Design of an antibody Fv against a PqqD family protein

The binder covers one face of a helix near the target's C-terminus, the strand that follows it, and nearby parts of the N-terminal region. The target is a PqqD family protein from an Alphaproteobacteria bacterium, and the binder is an antibody Fv.

Target sequence: MALLRRNPDMTVTTLEDGTFVVDPSTQAIFYLDTLAGGVWTALAEPMSAADLEALLLDAFPDRPRDTIIADLTALLRSMTERGLLLTSSD

Starting design: VH: QVQLQESGPGLVAPSQSLSITCTVSGFSLTNHDVNWVRQPPGKGLEWLGMIDYDGDTAYNSALKSRLSISKDNSKSQVFLKMNSLHTDDTARYYCARDILADLEYWGQGTTVTVSS VL: DIVLTQSPASLSASVGETVTITCRASGNINFELAWYQQKQGKSPQLLVYYADKLADGVPSRFSGSGSGTQYSLKINSLQPDDFGSYYCQHESDYTLTFGGGTKLEIK

Structure prediction before any mutation:
């Protein structure tokens, strides 16, 4: 199963109103909301998408499961599209 | 804006080698994976292989002995090489960027005809 | 290795009809299936990912469904622009597999 990981080239800045990730090659800035920040934090070590899903379902037992799954699916696609997350063939 | 463009020889003789270049823009090859797909005339899509952001490769097992994928990150180019060509290798060849194994951005493709 | 079998191989339908194309996997693929549309003379375009999620810009008359080994693409209210070929695709261990395709012709 493929592992997701943080792109190590990104610079992280935590400010009063949230966490920002900067791509130093383009100077693009990405704000991480609560869910994205949680995913970023969980990926301090590589994890599969299935493991991330299980982690978030356990962390948010009061929220609808279908909503968490849909939001995570969209978020992982967006973060990968922007180069914040990488996938490894190994 | 994300773009991929294939460039190939057009016509190649059997038993020779095919070399196709995919030039990308709007993204970095150090952050994304690129796949190669071909389509013989009037037939379906066939995945050939991929190269990941870190330079590791995977290949279609039926074609692996004849395929080589490489890249030059600084030139924004991905290369496909196929040896020992047959007329059955006549196809349109595409490169495509994947997002979590889904091929969201495709080049226009380049036609390669293998004929004596 | 997972094999994807599409049916039907070809289909003719009229504008306004609803059509369904199926993709059967040789093993459980747990929603890891994408659908592509290829109009004649053009590159393929992603329509659906993760079995039922629409790609950006895809009209809501397209919908994906299924689970386990059985998946479907449904096109409601068929438009003239919908003709072409449709392919399902799965990924396992960084290798991609396409179904054999379904050619949709408008009557």
């Amino acid at each position: 199963m493929a592992l997701l990981r943080r792109n190590p080239d990104m610079t992280v800045t935590t400010l009063e109103d949230g966490t920002f990730v900067v791509d130093p090659s383009t100077q693009a800035i990405f704000y991480l909301d609560t869910l994205a920040g949680g995913v970023w934090t969980a990926l301090a070590e590589p994890m599969s998408a299935a493991d991330l899903e299980a982690l978030l379902l356990d962390a948010f037992p009061d929220r609808p499961r279908d909503t968490i799954i849909a939001d995570l699916t969209a978020l992982l696609r967006s973060m990968t599209e922007r180069g914040l997350l990488l996938t490894s063939s190994d | 804006q994300v773009q991929l463009q294939e460039s190939g020889p057009g016509l190649v003789a059997p038993s020779q080698s095919l070399s196709i270049t995919c030039t990308v823009s709007g993204f970095s090859l150090t952050n994304h994976d690129v796949n190669w797909v071909r389509q013989p005339p009037g037939k379906g899509l066939e995945w050939l292989g991929m190269i990941d952001y870190d330079g590791d490769t995977a290949y279609n097992s039926a074609l692996k002995s004849r395929l080589s994928i490489s890249k030059d990150n600084s030139k924004s180019q991905v290369f496909l090489k196929m040896n020992s060509l047959h007329t059955d290798d006549t196809a349109r060849y595409y490169c495509a960027r994947d997002i979590l194994a889904d091929l969201e951005y495709w080049g226009q493709g380049t036609t390669v005809t293998v004929s004596s | 290795d997972i094999v994807l079998t599409q049916s039907p191989a070809s289909l003719s339908a009229s504008v306004g009809e609803t059509v369904t194309i199926t993709c059967r996997a040789s093993g459980n693929i747990n929603f890891e299936l994408a659908w592509y549309q290829q109009k004649q003379g053009k590159s393929p375009q992603l329509l659906v990912y993760y079995a039922d999620k629409l790609a950006d810009g895809v009209p809501s008359r397209f919908s994906g469904s299924g689970s386990g080994t059985q998946y479907s693409l449904k096109i409601n209210s068929l438009q003239p622009d919908d003709f072409g070929s449709y392919y399902c695709q799965h990924e396992s261990d960084y290798t991609l597999t396409f179904g054999g395709g379904t050619k949709l012709e408008i009557k």

Numbering is sequential along each chain, rather than by an antibody scheme. At the start, CDR-H3 lies against target Leu76, Arg77, Thr80 and Glu81 on the helix, while CDR-H1, CDR-H2 and CDR-L3 meet the target strand from Leu86 to Ser89. Each step makes one or two substitutions in the running best and is compared with it. All structures and outcomes here come from computation, and none has been measured in an experiment.

Step 1 changes VH leucine 100 to tryptophan, in CDR-H3, and is predicted to be severely damaging. The leucine rests against target Leu76, Arg77 and Thr80, whereas the variant cannot be placed reliably on the target. The large indole ring probably needs more room than this part of the helix offers. The starting design remains the running best.

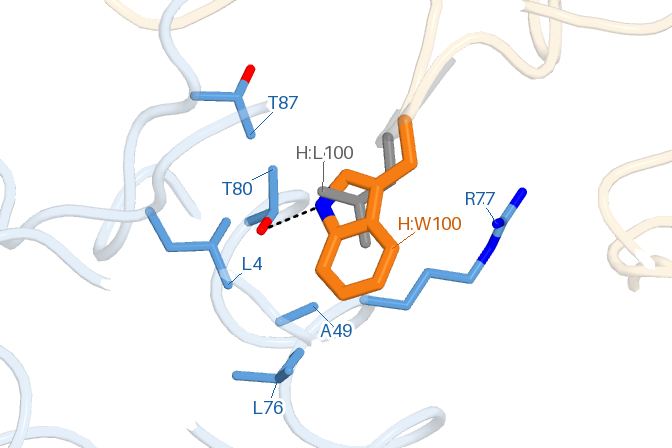
VH leucine 100 to tryptophan, with the old side chain in gray, the new one in orange, and target residues including Leu76, Arg77 and Thr80 in blue. The close-ups each come from a single predicted structure, whose polar contacts are dashed; the description keeps to bonds found in a majority of the models.

Step 2 combines VH histidine 32 to glutamate, in CDR-H1, with VH leucine 100 to asparagine, and comes out far behind in the prediction. The histidine hydrogen-bonds to the backbone of target Glu81, and the leucine supplies nonpolar packing. With both replaced, no dependable complex emerges. An acid near target Glu81 and a polar amide against the helix could each be responsible, and neither is kept.

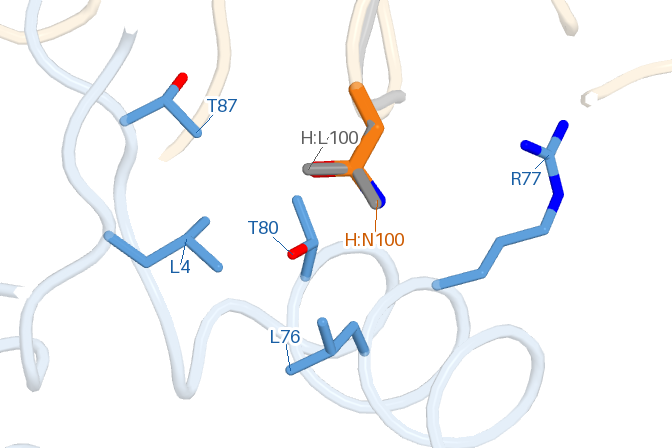
VH leucine 100 to asparagine, overlaid on the earlier design's pose, near target Leu76, Arg77 and Thr80.

In step 3, VH isoleucine 99 to aspartate, the variant is predicted to bind much worse and is dropped. This CDR-H3 isoleucine lies across target Arg77, Thr80 and Glu81, and with aspartate the binding mode becomes uncertain. Charged residues have hydrocarbon stems that a nonpolar side chain can cover. Aspartate would do that poorly and may also repel target Glu81.

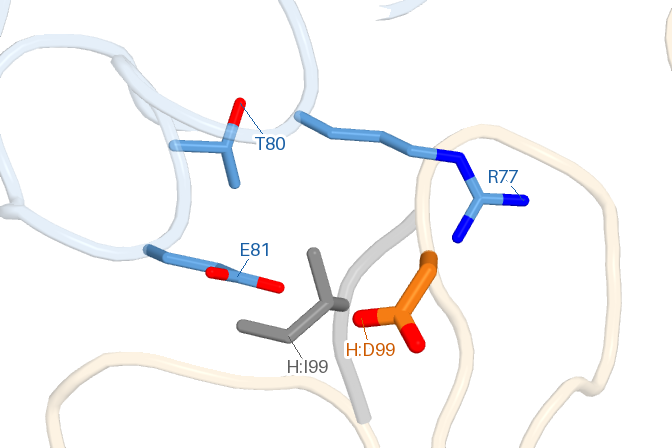
VH isoleucine 99 to aspartate, beside target Arg77, Thr80 and Glu81.

Step 4 pairs VH leucine 100 to asparagine with VH aspartate 102 to glutamate, both in CDR-H3, and is predicted to be highly damaging. The aspartate forms a salt bridge with target Arg77, which the leucine also touches. The variant has no trustworthy placement and is discarded. Since glutamate preserves the charge, the asparagine is the likelier cause, although the two effects are not separated.

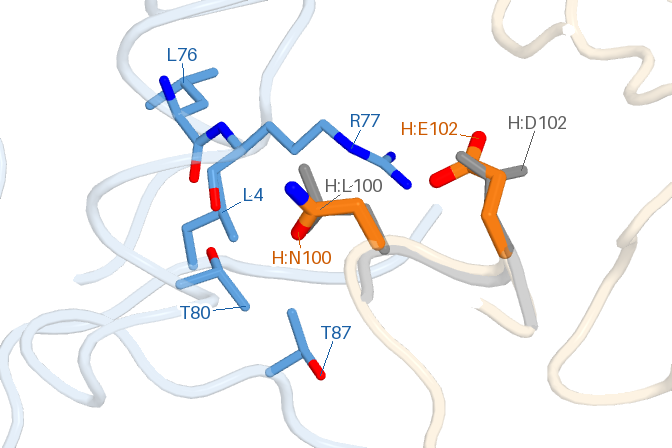
VH leucine 100 to asparagine and VH aspartate 102 to glutamate, overlaid on the earlier design's pose, near target Leu76, Arg77 and Thr80.

Step 5 changes VH tyrosine 105 to lysine, at the end of CDR-H3, and is predicted to be advantageous. The tyrosine hydrogen-bonds to target Glu81, but the lysine makes no lasting contact, and a salt bridge from VH Glu104 to target Arg77 also disappears. These contacts do not explain the gain, though added positive charge may suit the neighborhood of target Glu81. This variant becomes the running best.

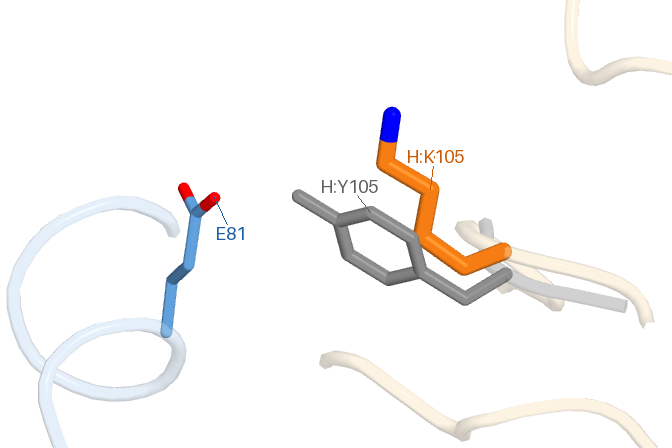
VH tyrosine 105 to lysine, with target Glu81.

Step 6, VH glutamate 104 to asparagine in CDR-H3, is predicted to be tolerated, with no clear change. The glutamate sits close to the like charge of target Glu81, while the neutral asparagine only grazes that residue. Removing the apparent repulsion brings no benefit, which suggests that it costs little here. The running best keeps its glutamate.

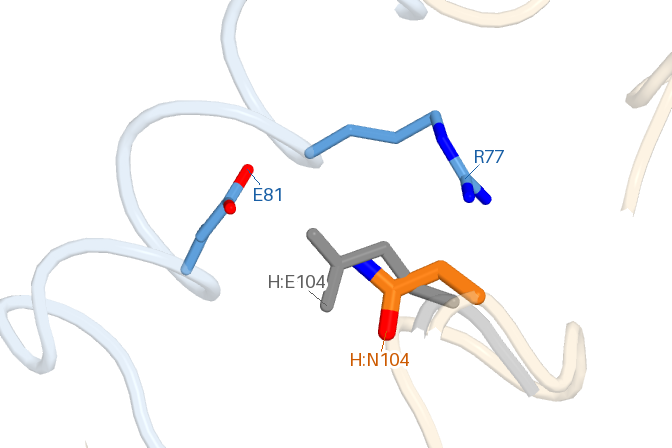
VH glutamate 104 to asparagine, near target Arg77 and Glu81.

With VH arginine 97 to glycine, at the base of CDR-H3, step 7 comes out far behind in the prediction. The arginine makes a salt bridge with target Glu81, and the glycine variant finds no well-defined position on the target. Glycine removes both charge and bulk and frees the backbone, so lost support for the loop may matter alongside the lost ion pair. The arginine stays.

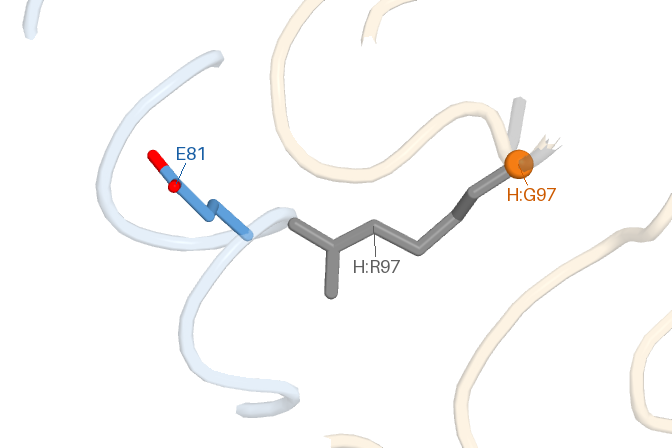
VH arginine 97 to glycine, overlaid on the earlier design's pose, with target Glu81.

Step 8 makes two substitutions, VH aspartate 56 to lysine in CDR-H2 and VH leucine 100 to lysine, and the result is predicted to bind far worse. The aspartate only brushes target Ser89, whereas the leucine is seated on the helix. The new contacts cannot be read reliably. A positive charge beside target Arg77 is a plausible cause, but neither lysine is tested alone, and both are dropped.

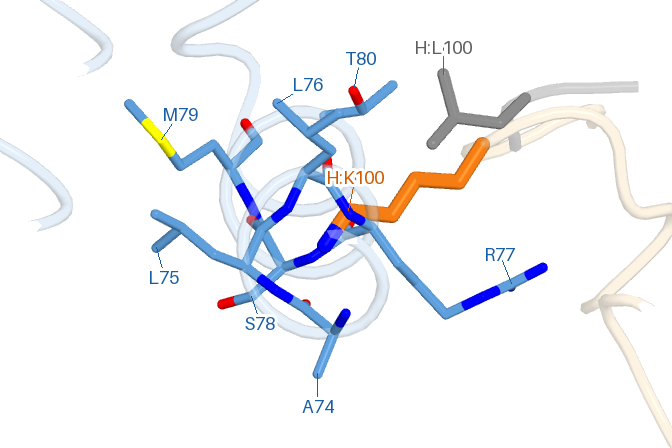
VH leucine 100 to lysine, overlaid on the earlier design's pose, along target residues Ala74 to Thr80.

Step 9 changes VH leucine 100 to phenylalanine and is predicted to be strongly damaging. The leucine's fit against target Leu76, Arg77 and Thr80 gives way to an uncertain complex. Phenylalanine is also hydrophobic, so nonpolar character alone seems insufficient. A flat, rigid ring presumably cannot match the smaller, branched leucine, which is retained.

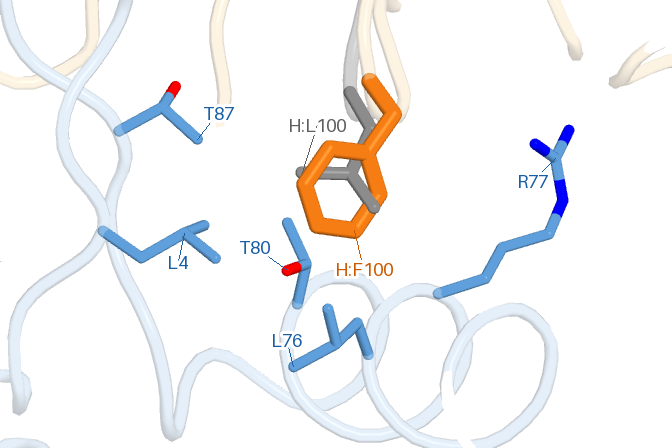
VH leucine 100 to phenylalanine, among target Leu4, Leu76, Arg77, Thr80 and Thr87.

In step 10, VH leucine 100 to glutamine comes out far behind in the prediction and is set aside. Glutamine is closer to leucine in size, yet the variant has no convincing arrangement on the target. Its amide would probably give up water without finding good hydrogen-bond partners beside target Leu76. Together with the aromatic substitutions, this suggests that both shape and polarity count.

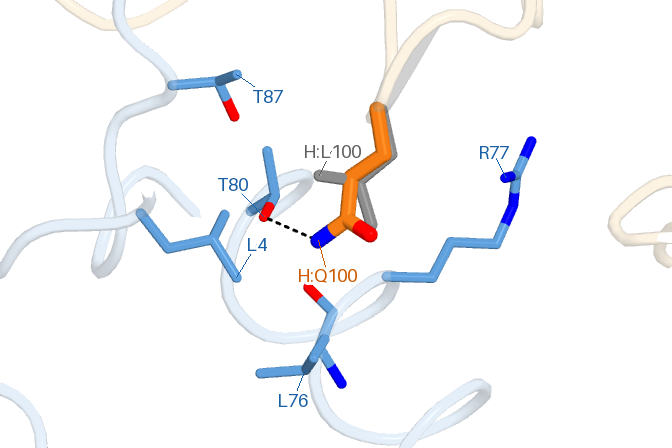
VH leucine 100 to glutamine, near target Leu76, Arg77 and Thr80.

Step 11, VH aspartate 52 to isoleucine in CDR-H2, comes out about level in the prediction and is not carried forward. The aspartate hydrogen-bonds to target Ser89 in the starting design but only skims it in the running best, as does the isoleucine. Elsewhere, VH Arg97 loses its salt bridge with target Glu81, and VL Tyr94 loses contact with target Ala2. That salt bridge therefore seems dispensable in at least this setting.

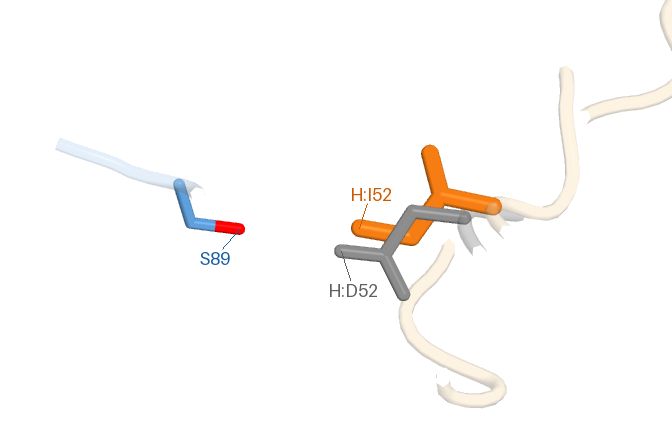
VH aspartate 52 to isoleucine, beside target Ser89.

Step 12 combines VH threonine 30 to tyrosine, in CDR-H1, with VL tyrosine 49 to leucine, in the framework, and is predicted to be tolerated without gain. The threonine has marginal contact with target Leu86, and its replacement finds no steady partner. The leucine leans on target Arg77 as VL Tyr49 does. VH Ile99 gains a backbone hydrogen bond to target Arg77, while VL Tyr50 loses its packing against target Thr73. These shifts may offset one another, and the running best is unchanged.

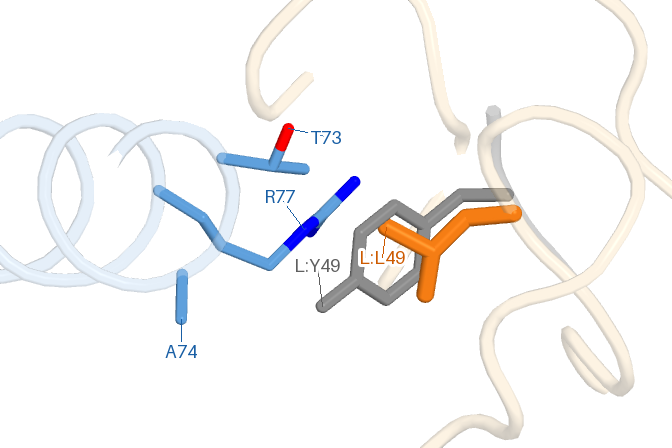
VL tyrosine 49 to leucine, near target Thr73, Ala74 and Arg77.

With VH isoleucine 99 to threonine, the step 13 variant is predicted to bind much worse and is discarded. The isoleucine spans target Arg77, Thr80 and Glu81, but threonine leaves the binder's placement in doubt. It branches at the same carbon, yet is shorter and carries a hydroxyl, so it probably offers too little nonpolar surface.

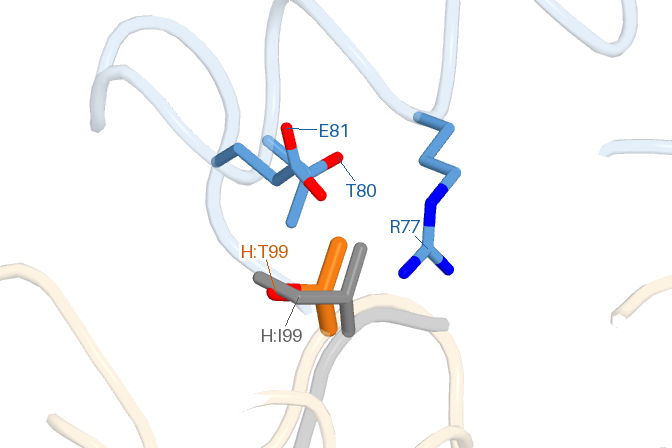
VH isoleucine 99 to threonine, with target Arg77, Thr80 and Glu81.

Step 14 changes VH isoleucine 99 to valine and is predicted to be damaging, though less so than threonine. Valine still touches target Arg77, Thr80 and Glu81, but the salt bridge from VH Arg97 to target Glu81 is lost. Since step 11 tolerates that loss, looser packing from a side chain one carbon smaller may contribute here. The isoleucine stays.

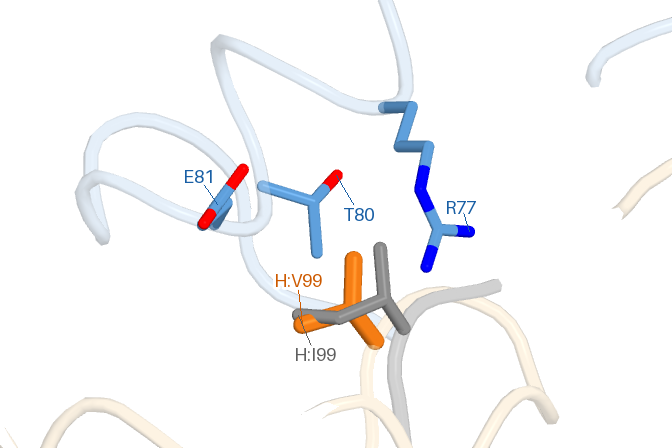
VH isoleucine 99 to valine, beside target Arg77, Thr80 and Glu81.

Step 15, VH histidine 32 to proline, comes out far behind in the prediction and is not kept. In the running best, the histidine hydrogen-bonds to the backbone of target Thr80 and Glu81. With proline, the complex is poorly defined. Proline cannot donate those bonds, and its ring may also distort CDR-H1.

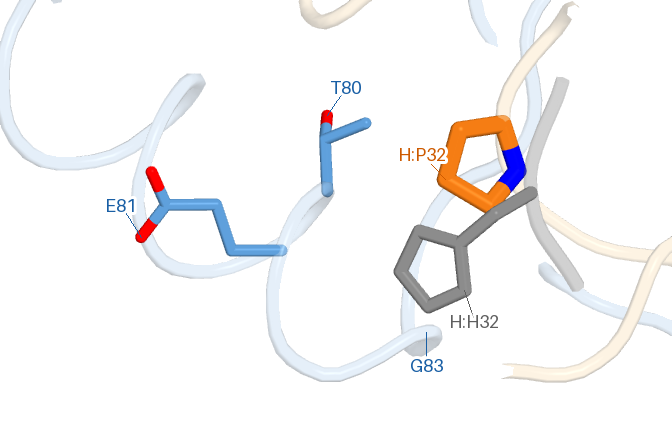
VH histidine 32 to proline, near target Thr80, Glu81 and Gly83.

In step 16, VL tyrosine 94 to methionine, in CDR-L3, comes out ahead in the prediction. Both residues lie against target Ala2, Ser88 and Ser89. The tyrosine's hydrogen bonds to the backbone of the two serines disappear, while neighboring VL Asp93 gains one to the backbone of target Met1. The flexible methionine may let the loop settle better where the target's two ends meet. It joins VH Lys105 in the running best.

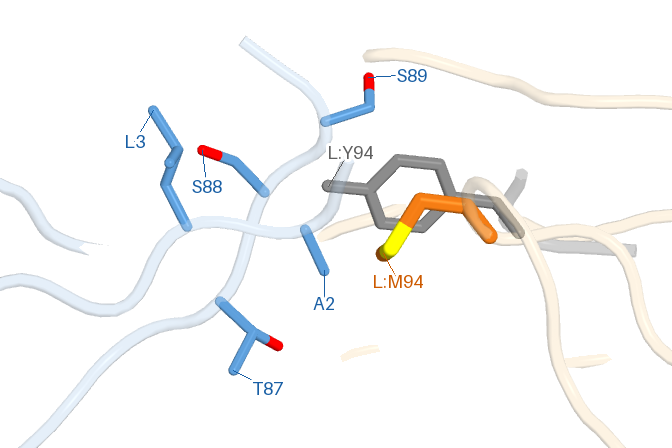
VL tyrosine 94 to methionine, near target Ala2, Ser88 and Ser89.

Step 17 pairs VH asparagine 31 to arginine, in CDR-H1, with VL aspartate 93 to asparagine, in CDR-L3, and the variant is predicted to bind better. VH Asn31 hydrogen-bonds to target Asn7. The longer arginine instead forms a salt bridge with target Asp23, hydrogen-bonds to target Ser25 and rests on target Gly83. VL Asn93 preserves the bond to the backbone of target Met1. The arginine's contacts offer a plausible explanation, but neither substitution can be credited alone. Both are carried forward.

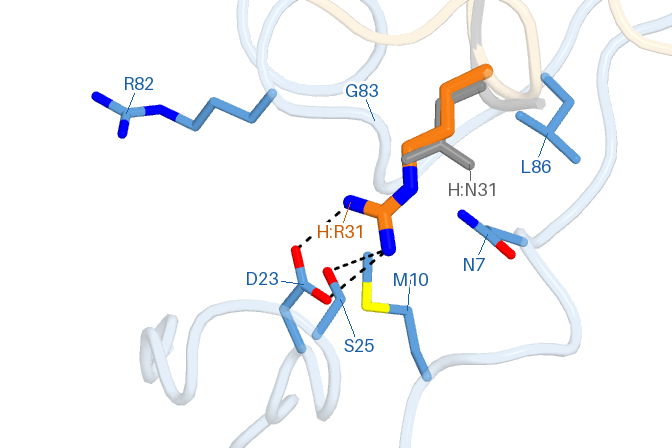
VH asparagine 31 to arginine, among target Asn7, Asp23, Ser25 and Gly83.

The best design overall is the one from step 17, carrying VH Arg31, VH Lys105, VL Asn93 and VL Met94. It is predicted to bind far better than the starting design, and its interface is modelled with confidence.

Final design: VH: QVQLQESGPGLVAPSQSLSITCTVSGFSLTRHDVNWVRQPPGKGLEWLGMIDYDGDTAYNSALKSRLSISKDNSKSQVFLKMNSLHTDDTARYYCARDILADLEKWGQGTTVTVSS VL: DIVLTQSPASLSASVGETVTITCRASGNINFELAWYQQKQGKSPQLLVYYADKLADGVPSRFSGSGSGTQYSLKINSLQPDDFGSYYCQHESNMTLTFGGGTKLEIK

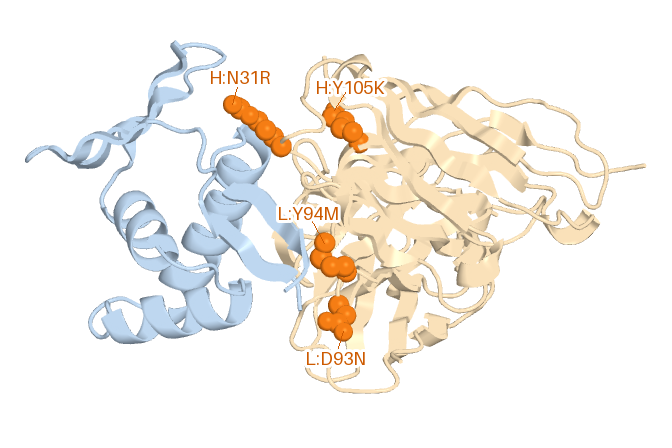
The whole final complex, with the target in pale blue, the binder in pale orange, and side chains that differ from the start as orange spheres.

Against this target, the predictions favor branched, nonpolar side chains on the helix face formed by target Leu76, Arg77, Thr80 and Glu81. VH Ile99 and VH Leu100 fill that role, and no replacement tried matches either. Around them, the favored design places complementary charges, VH Arg97 against target Glu81 and VH Asp102 against target Arg77, while VH His32 hydrogen-bonds to the helix backbone. VL Tyr49, Tyr50 and Lys53 extend the packing toward target Thr73 and Ala70. On the strand, VH Asp33 hydrogen-bonds to target Thr87, and VH Tyr53 covers target Leu86 and Thr87.

The predicted gains lie around this core: lysine at VH 105, a flexible nonpolar methionine at VL 94, and, as a pair, asparagine at VL 93 with an arginine at VH 31 that reaches target Asp23. VH positions 30, 52 and 104 and VL position 49 accept the substitutions tried without benefit. The predictions argue against aromatic or polar residues at VH 100, smaller or polar ones at VH 99, glycine at VH 97 and proline at VH 32.